Side-chain replacements in a minibinder against a MerR regulator

The target is a DNA-binding transcriptional MerR regulator from Betaproteobacteria.

Target sequence: MTTFLSIAEAAAATGLSATTLRYYEQIGLIAPIERRSGARRYGDADLRWIEFLVRLRATGMSMRDMQRYAELLRLGPTPDSVAERQALLEDHARRVEADLDTLTDTLARIRAKISGYAALKAPDAPGAADAPLCSTTRRSAA

Starting binder: MEMTPEEVEKALKFIEEQLEKRGVEYDPEFVIEIFNYFVKKYLKLVKNIEEFLEIIDKKLDEYLQ

Every structure and binding outcome here is a computed prediction, and nothing has been measured.

1. The binder is altered by N36->Y, and its predicted grip on the target is greatly loosened. N36, in the binder's second helix, hydrogen bonds to target Q26. With tyrosine there, the model cannot place the binder reliably, so the ring may be too large for a spot that suits a short amide. The starting design remains the baseline, meaning the best design so far.

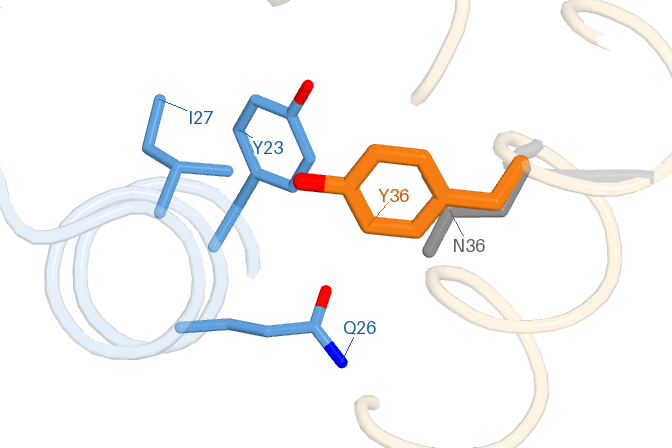
N36->Y laid onto the earlier pose beside target Y23, Q26 and I27, with the old side chain gray, the new one orange and target residues blue. These views use one predicted model apiece and draw its polar contacts as dashes; the description keeps to bonds found in a majority of the models.

2. Against that baseline, P5->W raises predicted affinity. The proline, in the first helix, rests against target R57, M63 and M66. Tryptophan keeps those partners, extends to Y24, L29, L53 and S62, and hydrogen bonds to the backbone of M61. It seems to fill a largely hydrophobic pocket while offering its ring NH to a backbone carbonyl. Binder P28 also picks up target A18. W5 is carried forward.

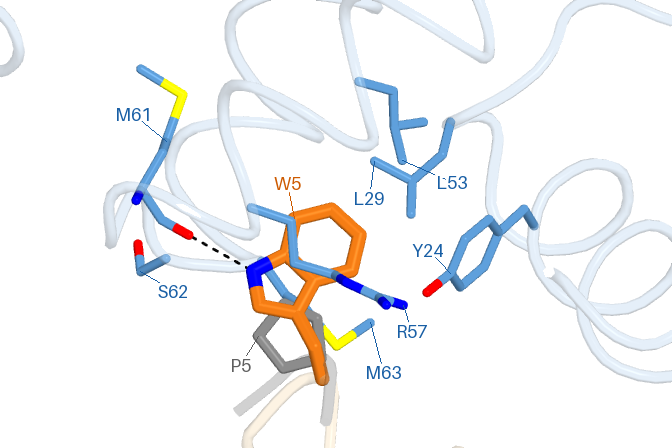
P5->W among target Y24, L29, L53, R57, M61, S62 and M63.

3. From what the model says, V8->A with E29->V likely diminishes binding severely. Binder V8 lies against target Y23 and M63, and binder E29 forms a salt bridge with target R22. The mutant has no dependable docked position. Trimming a hydrophobic contact and removing a charge pair could each hurt, and their effects cannot be separated. Neither replacement is kept.

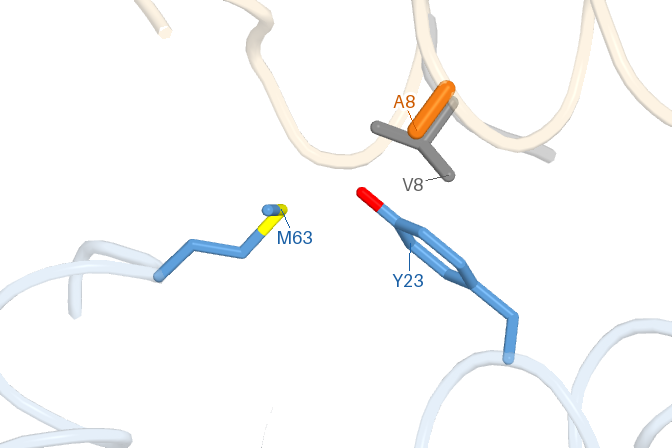
V8->A beside target Y23 and M63.

4. The replacement E16->M leaves the predicted grip much looser. E16, in the first helix, hydrogen bonds to target T19, whereas methionine only grazes it. Binder E9 also loses a hydrogen bond to target Y24. A greasy side chain is probably a poor partner for the threonine hydroxyl, and E16 stays.

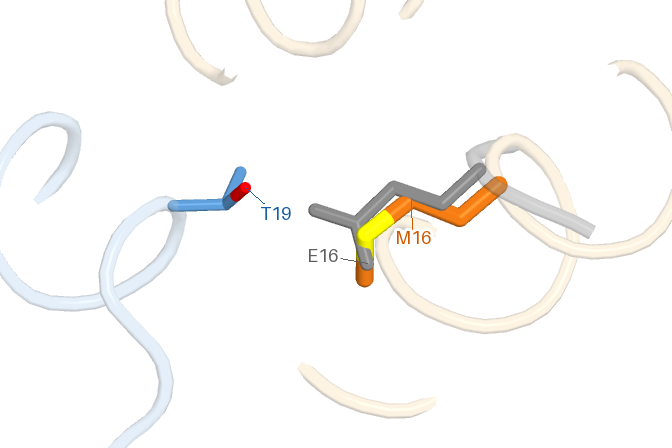
E16->M next to target T19.

5. Relative to the baseline, V31->E lowers predicted affinity sharply. The valine, in the second helix, sits against target T19. Glutamate makes a new hydrogen bond to that threonine, but binder E16 loses its own, and binder P28 comes away from target R22. The new bond apparently just displaces an existing one while bringing a charge into a nonpolar contact. V31 is retained.

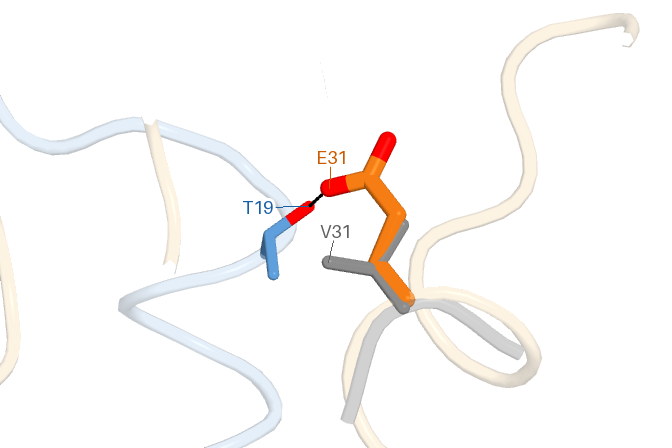
V31->E next to target T19.

6. According to the model, F35->L likely weakens binding. Both side chains reach from the second helix to target Y23, so a change of partner does not explain the drop. One plausible reason is that a flat aromatic ring covers the tyrosine better than a branched aliphatic group does. The baseline keeps F35.

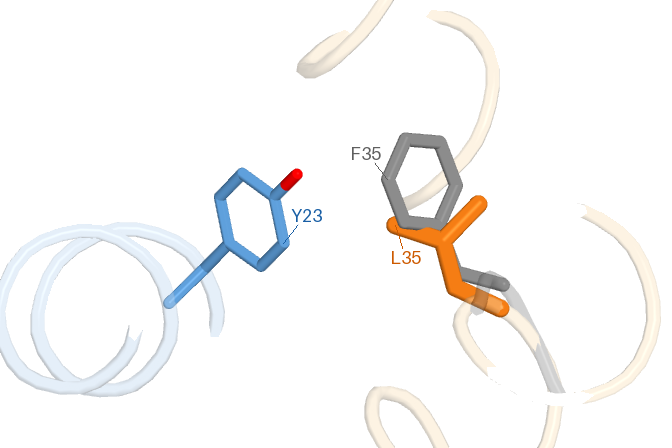
F35->L against target Y23.

7. The binder takes E9->D and V31->A together, which loosens its computed grip. In the first helix, E9 touches target T20, hydrogen bonds to Y24 and forms a salt bridge with R57. The shorter aspartate keeps only the salt bridge. Meanwhile, alanine at binder position 31 hardly reaches target T19. Both replacements give up reach, either could account for the loss, and both are dropped.

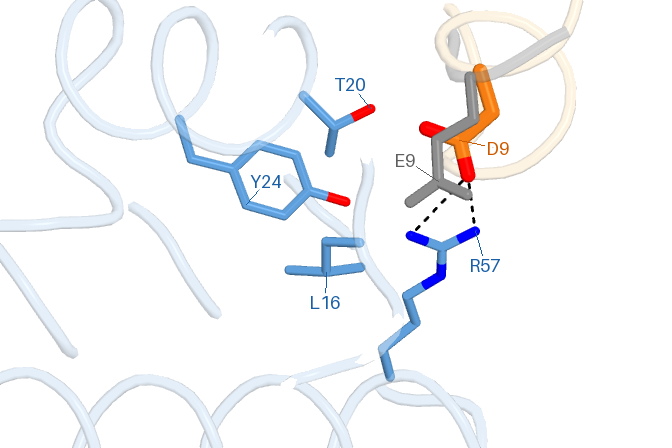
E9->D with target L16, T20, Y24 and R57.

8. Compared with the baseline, E9->V with L12->V lowers predicted affinity by a wide margin. No credible complex emerges. Valine cannot reproduce the polar bonds of binder E9 to target Y24 and R57, and it is shorter than binder L12, which lies across target T19 and Y23. Valine also favors helices less than either residue, so the first helix itself may suffer. The baseline is unchanged.

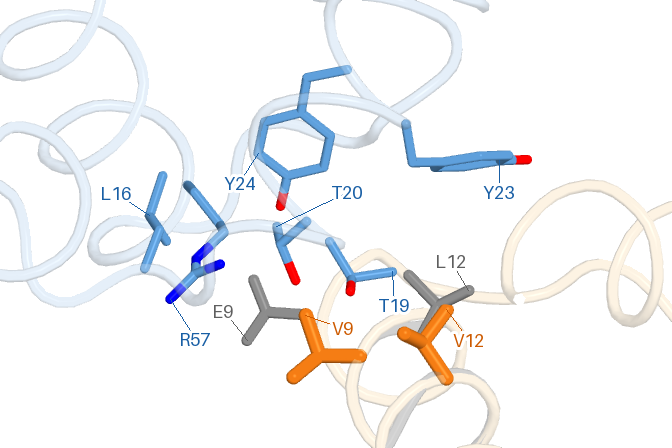
E9->V and L12->V laid onto the earlier pose near target T19, T20, Y23, Y24 and R57.

9. The model suggests that W5->E with L12->Q diminishes binding drastically. Binder W5 occupies the pocket around target Y24, L29 and M66, while binder L12 covers target T19 and Y23. With both turned polar, the binder's placement becomes uncertain. Burying polar groups against these surfaces is probably costly, even with target R57 nearby as a possible partner for glutamate. The pair is discarded.

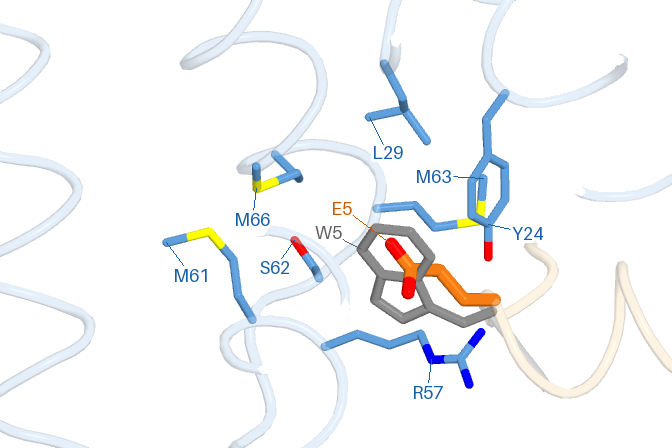
W5->E laid onto the earlier pose among target Y24, L29, R57, M61, M63 and M66.

10. The binder is changed by W5->P and P28->D, and its predicted hold is greatly weakened. The first replacement undoes the tryptophan's pocket contacts. The second removes a proline in the second helix that rests on target A18, T19 and R22. The model finds no convincing arrangement, although it does for the starting design, which differs only in having P28. That suggests aspartate is unwelcome here, at least alongside P5. W5 and P28 stay.

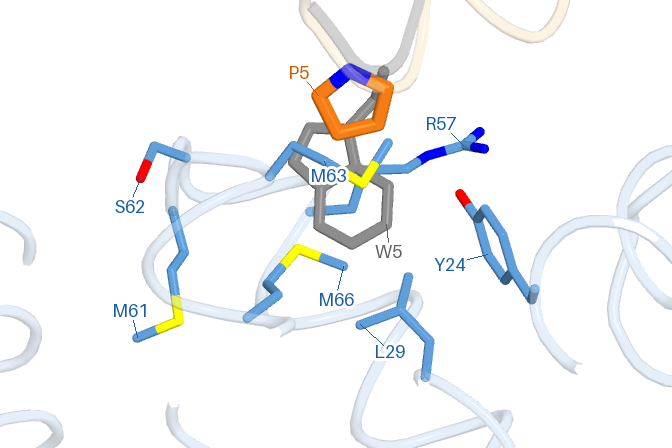
W5->P among target Y24, L29, R57, M61, M63 and M66.

11. Set against the baseline, E29->R lowers predicted affinity. The salt bridge from binder E29 to target R22 disappears, and the new arginine makes only marginal contact with R22. Repulsion between like charges is a reasonable explanation. E29 is kept.

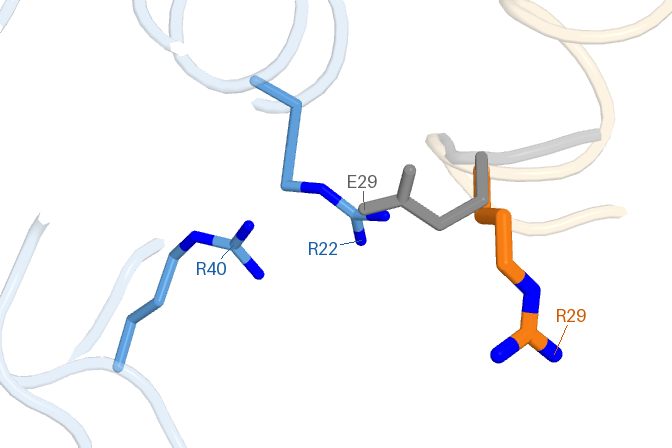
E29->R near target R22 and R40.

12. Going by the model, E16->Q likely reduces binding. Glutamine is about the size of glutamate and can form hydrogen bonds, yet it merely brushes target T19 where E16 bonds to it. Together with the methionine result, this suggests that the carboxylate is the better partner for that hydroxyl in this baseline. E16 remains.

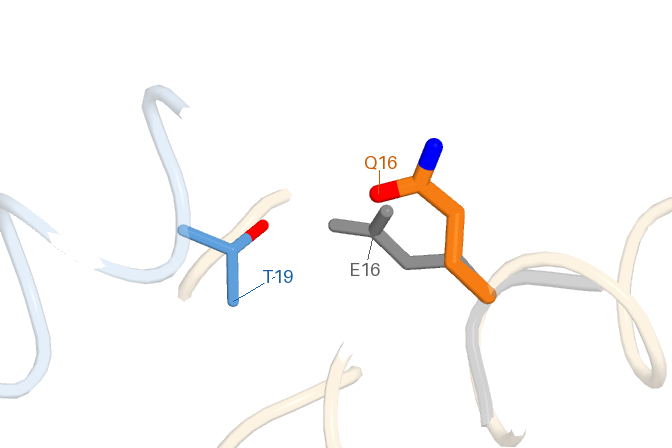
E16->Q next to target T19.

13. With W5->V and P28->N, the binder's predicted grip is substantially loosened. Valine still meets target Y24, R57, M63 and M66, but loses L29, L53, S62 and the backbone bond to M61. Asparagine keeps the proline's partners and adds a hydrogen bond to target T19, while binder E6 gains contact with target R57. The contacts point toward an underfilled pocket, though this mutant cannot isolate either replacement. Neither is adopted.

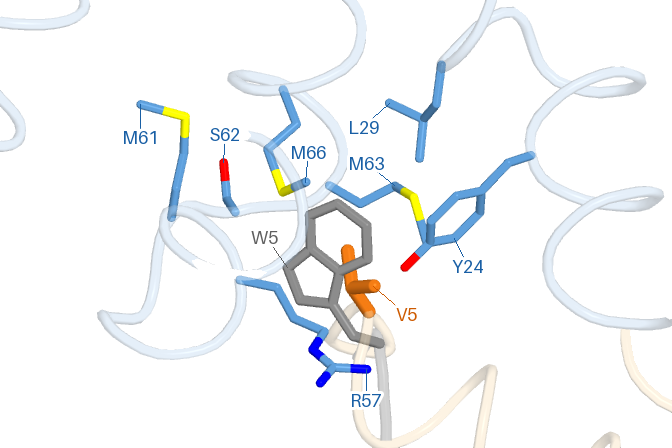
W5->V among target Y24, L29, R57, M61, M63 and M66.

14. Taking the same baseline, E16->G with P28->R cuts predicted affinity steeply. The model settles on no trustworthy binding mode. Glycine removes the side chain that bonds to target T19 and may destabilize the first helix. Arginine puts a long, positive side chain where the compact proline meets target A18, T19 and R22. Either could be responsible, and the baseline stands.

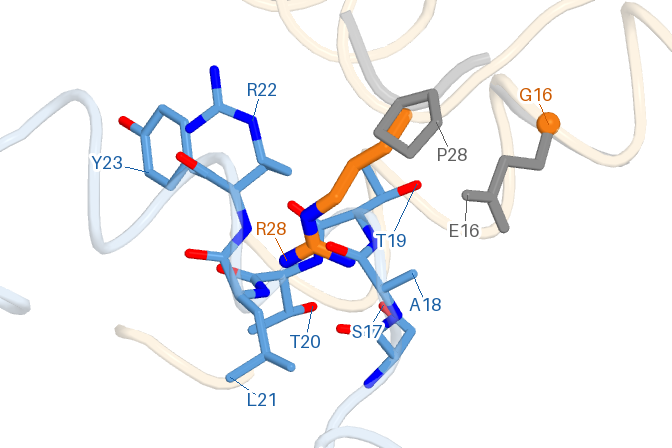
E16->G and P28->R laid onto the earlier pose near target A18, T19, T20, R22 and Y23.

15. From the model's output, L12->F with P28->N likely enhances binding. Phenylalanine keeps the leucine's contacts with target T19 and Y23 and adds T20. Asparagine touches only T19, giving up A18 and R22, and binder E9 loses its hydrogen bond to target Y24. Broader coverage by the ring is a plausible source of the gain, but neither replacement is tested alone. Both enter the new baseline.

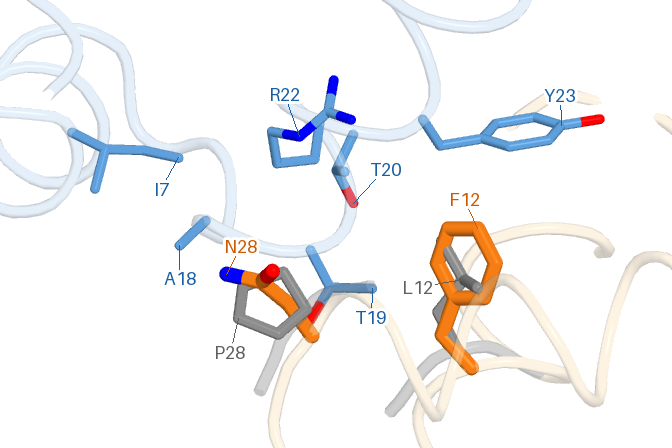
L12->F and P28->N with target A18, T19, T20, R22 and Y23.

16. The binder is altered by I32->L, and its predicted grip is tightened. In the second helix, isoleucine contacts target T19, R22 and Y23, while leucine keeps just R22 and Y23. Binder N28 gains a hydrogen bond to R22, but binder E16 loses its bond to T19 and binder E29 its salt bridge to R22. The contacts alone do not explain the gain. Leucine's different branching may let the helix seat more comfortably, and those lost polar bonds appear dispensable here. L32 is carried forward.

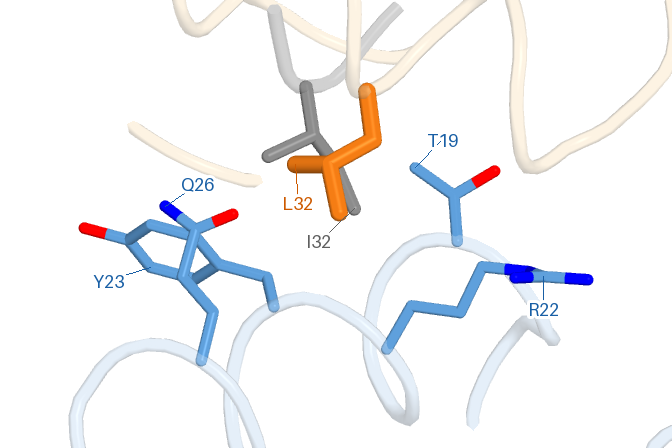
I32->L with target T19, R22, Y23 and Q26.

17. Against this updated baseline, W5->L lowers predicted affinity heavily. Leucine reaches target Y24, L29, R57 and M63, but misses L53, S62 and M66 and cannot bond to the M61 backbone. Binder E6 gains a salt bridge to target R57 and binder E9 touches target T20, without making up the difference. Hydrophobicity alone seems insufficient, and the pocket probably needs tryptophan's size, its NH or both. W5 stays.

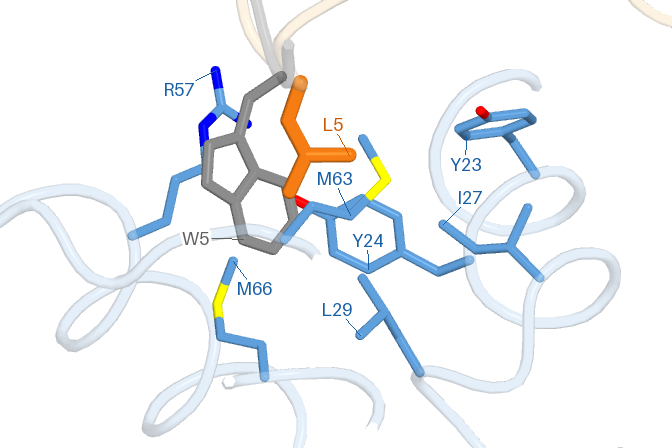
W5->L among target Y23, Y24, I27, L29, R57, M63 and M66.

18. In the model, E29->Y with L32->Y likely diminishes binding greatly. Binder Y29 lies against target R22, as the glutamate does. Binder Y32 keeps R22 and Y23 and adds contact and a hydrogen bond with target Q26. Further hydrogen bonds form from binder E9 to target T20 and from the backbone of binder N28 to target T19. These gains leave the drop unexplained, though the bulky rings may crowd the interface. Neither is kept.

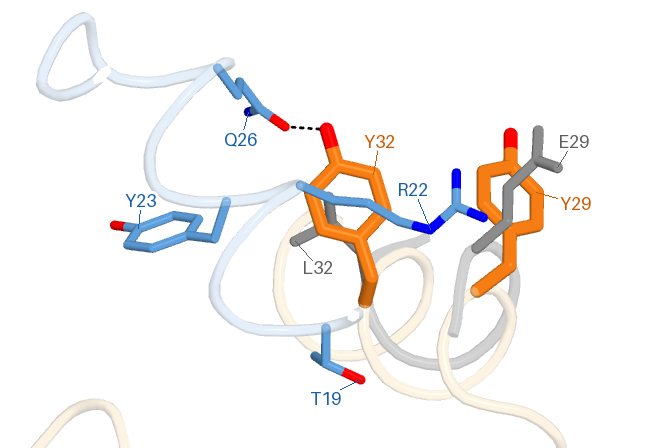
E29->Y and L32->Y with target T19, R22, Y23 and Q26.

The best design overall is mutant 16, which carries P5->W, L12->F, P28->N and I32->L. It is predicted to bind far better than the starting design, and its interface is modelled with confidence.

Final binder: MEMTWEEVEKAFKFIEEQLEKRGVEYDNEFVLEIFNYFVKKYLKLVKNIEEFLEIIDKKLDEYLQ

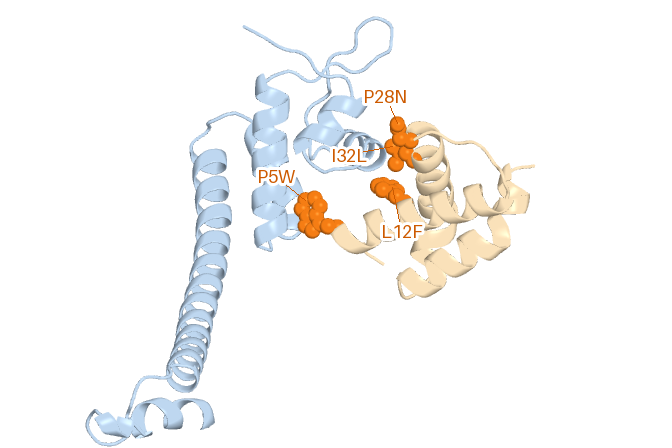
The whole final complex, with the target pale blue, the binder pale orange and the side chains that differ from the start as orange spheres.

For this target, the predictions most clearly favor tryptophan at binder position 5, filling the pocket lined by target Y24, L29, L53, R57, M63 and M66 and bonding to the M61 backbone. They also favor a nonpolar face over target T19 and Y23, made of binder V8, F12, V31, L32 and F35. Leucine is preferred to isoleucine at 32 and phenylalanine to leucine at 35, while the support for V8 and F12 comes only from paired replacements.

Around that face, the favored design pairs binder E2 with target R64 and binder E9 with target R57, and uses the short amides of binder N28 and N36 to bond to target R22 and Q26. Glutamate is preferred to the alternatives tried at binder positions 16 and 29, even though their original polar bonds are absent from the final model.

The predictions argue against a smaller side chain at binder position 5, a charge at 31, arginine facing target R22 and tyrosine at 36 or at 29 and 32 together. Extra hydrogen bonds are an unreliable guide, since several mutants gain them and still lose predicted affinity.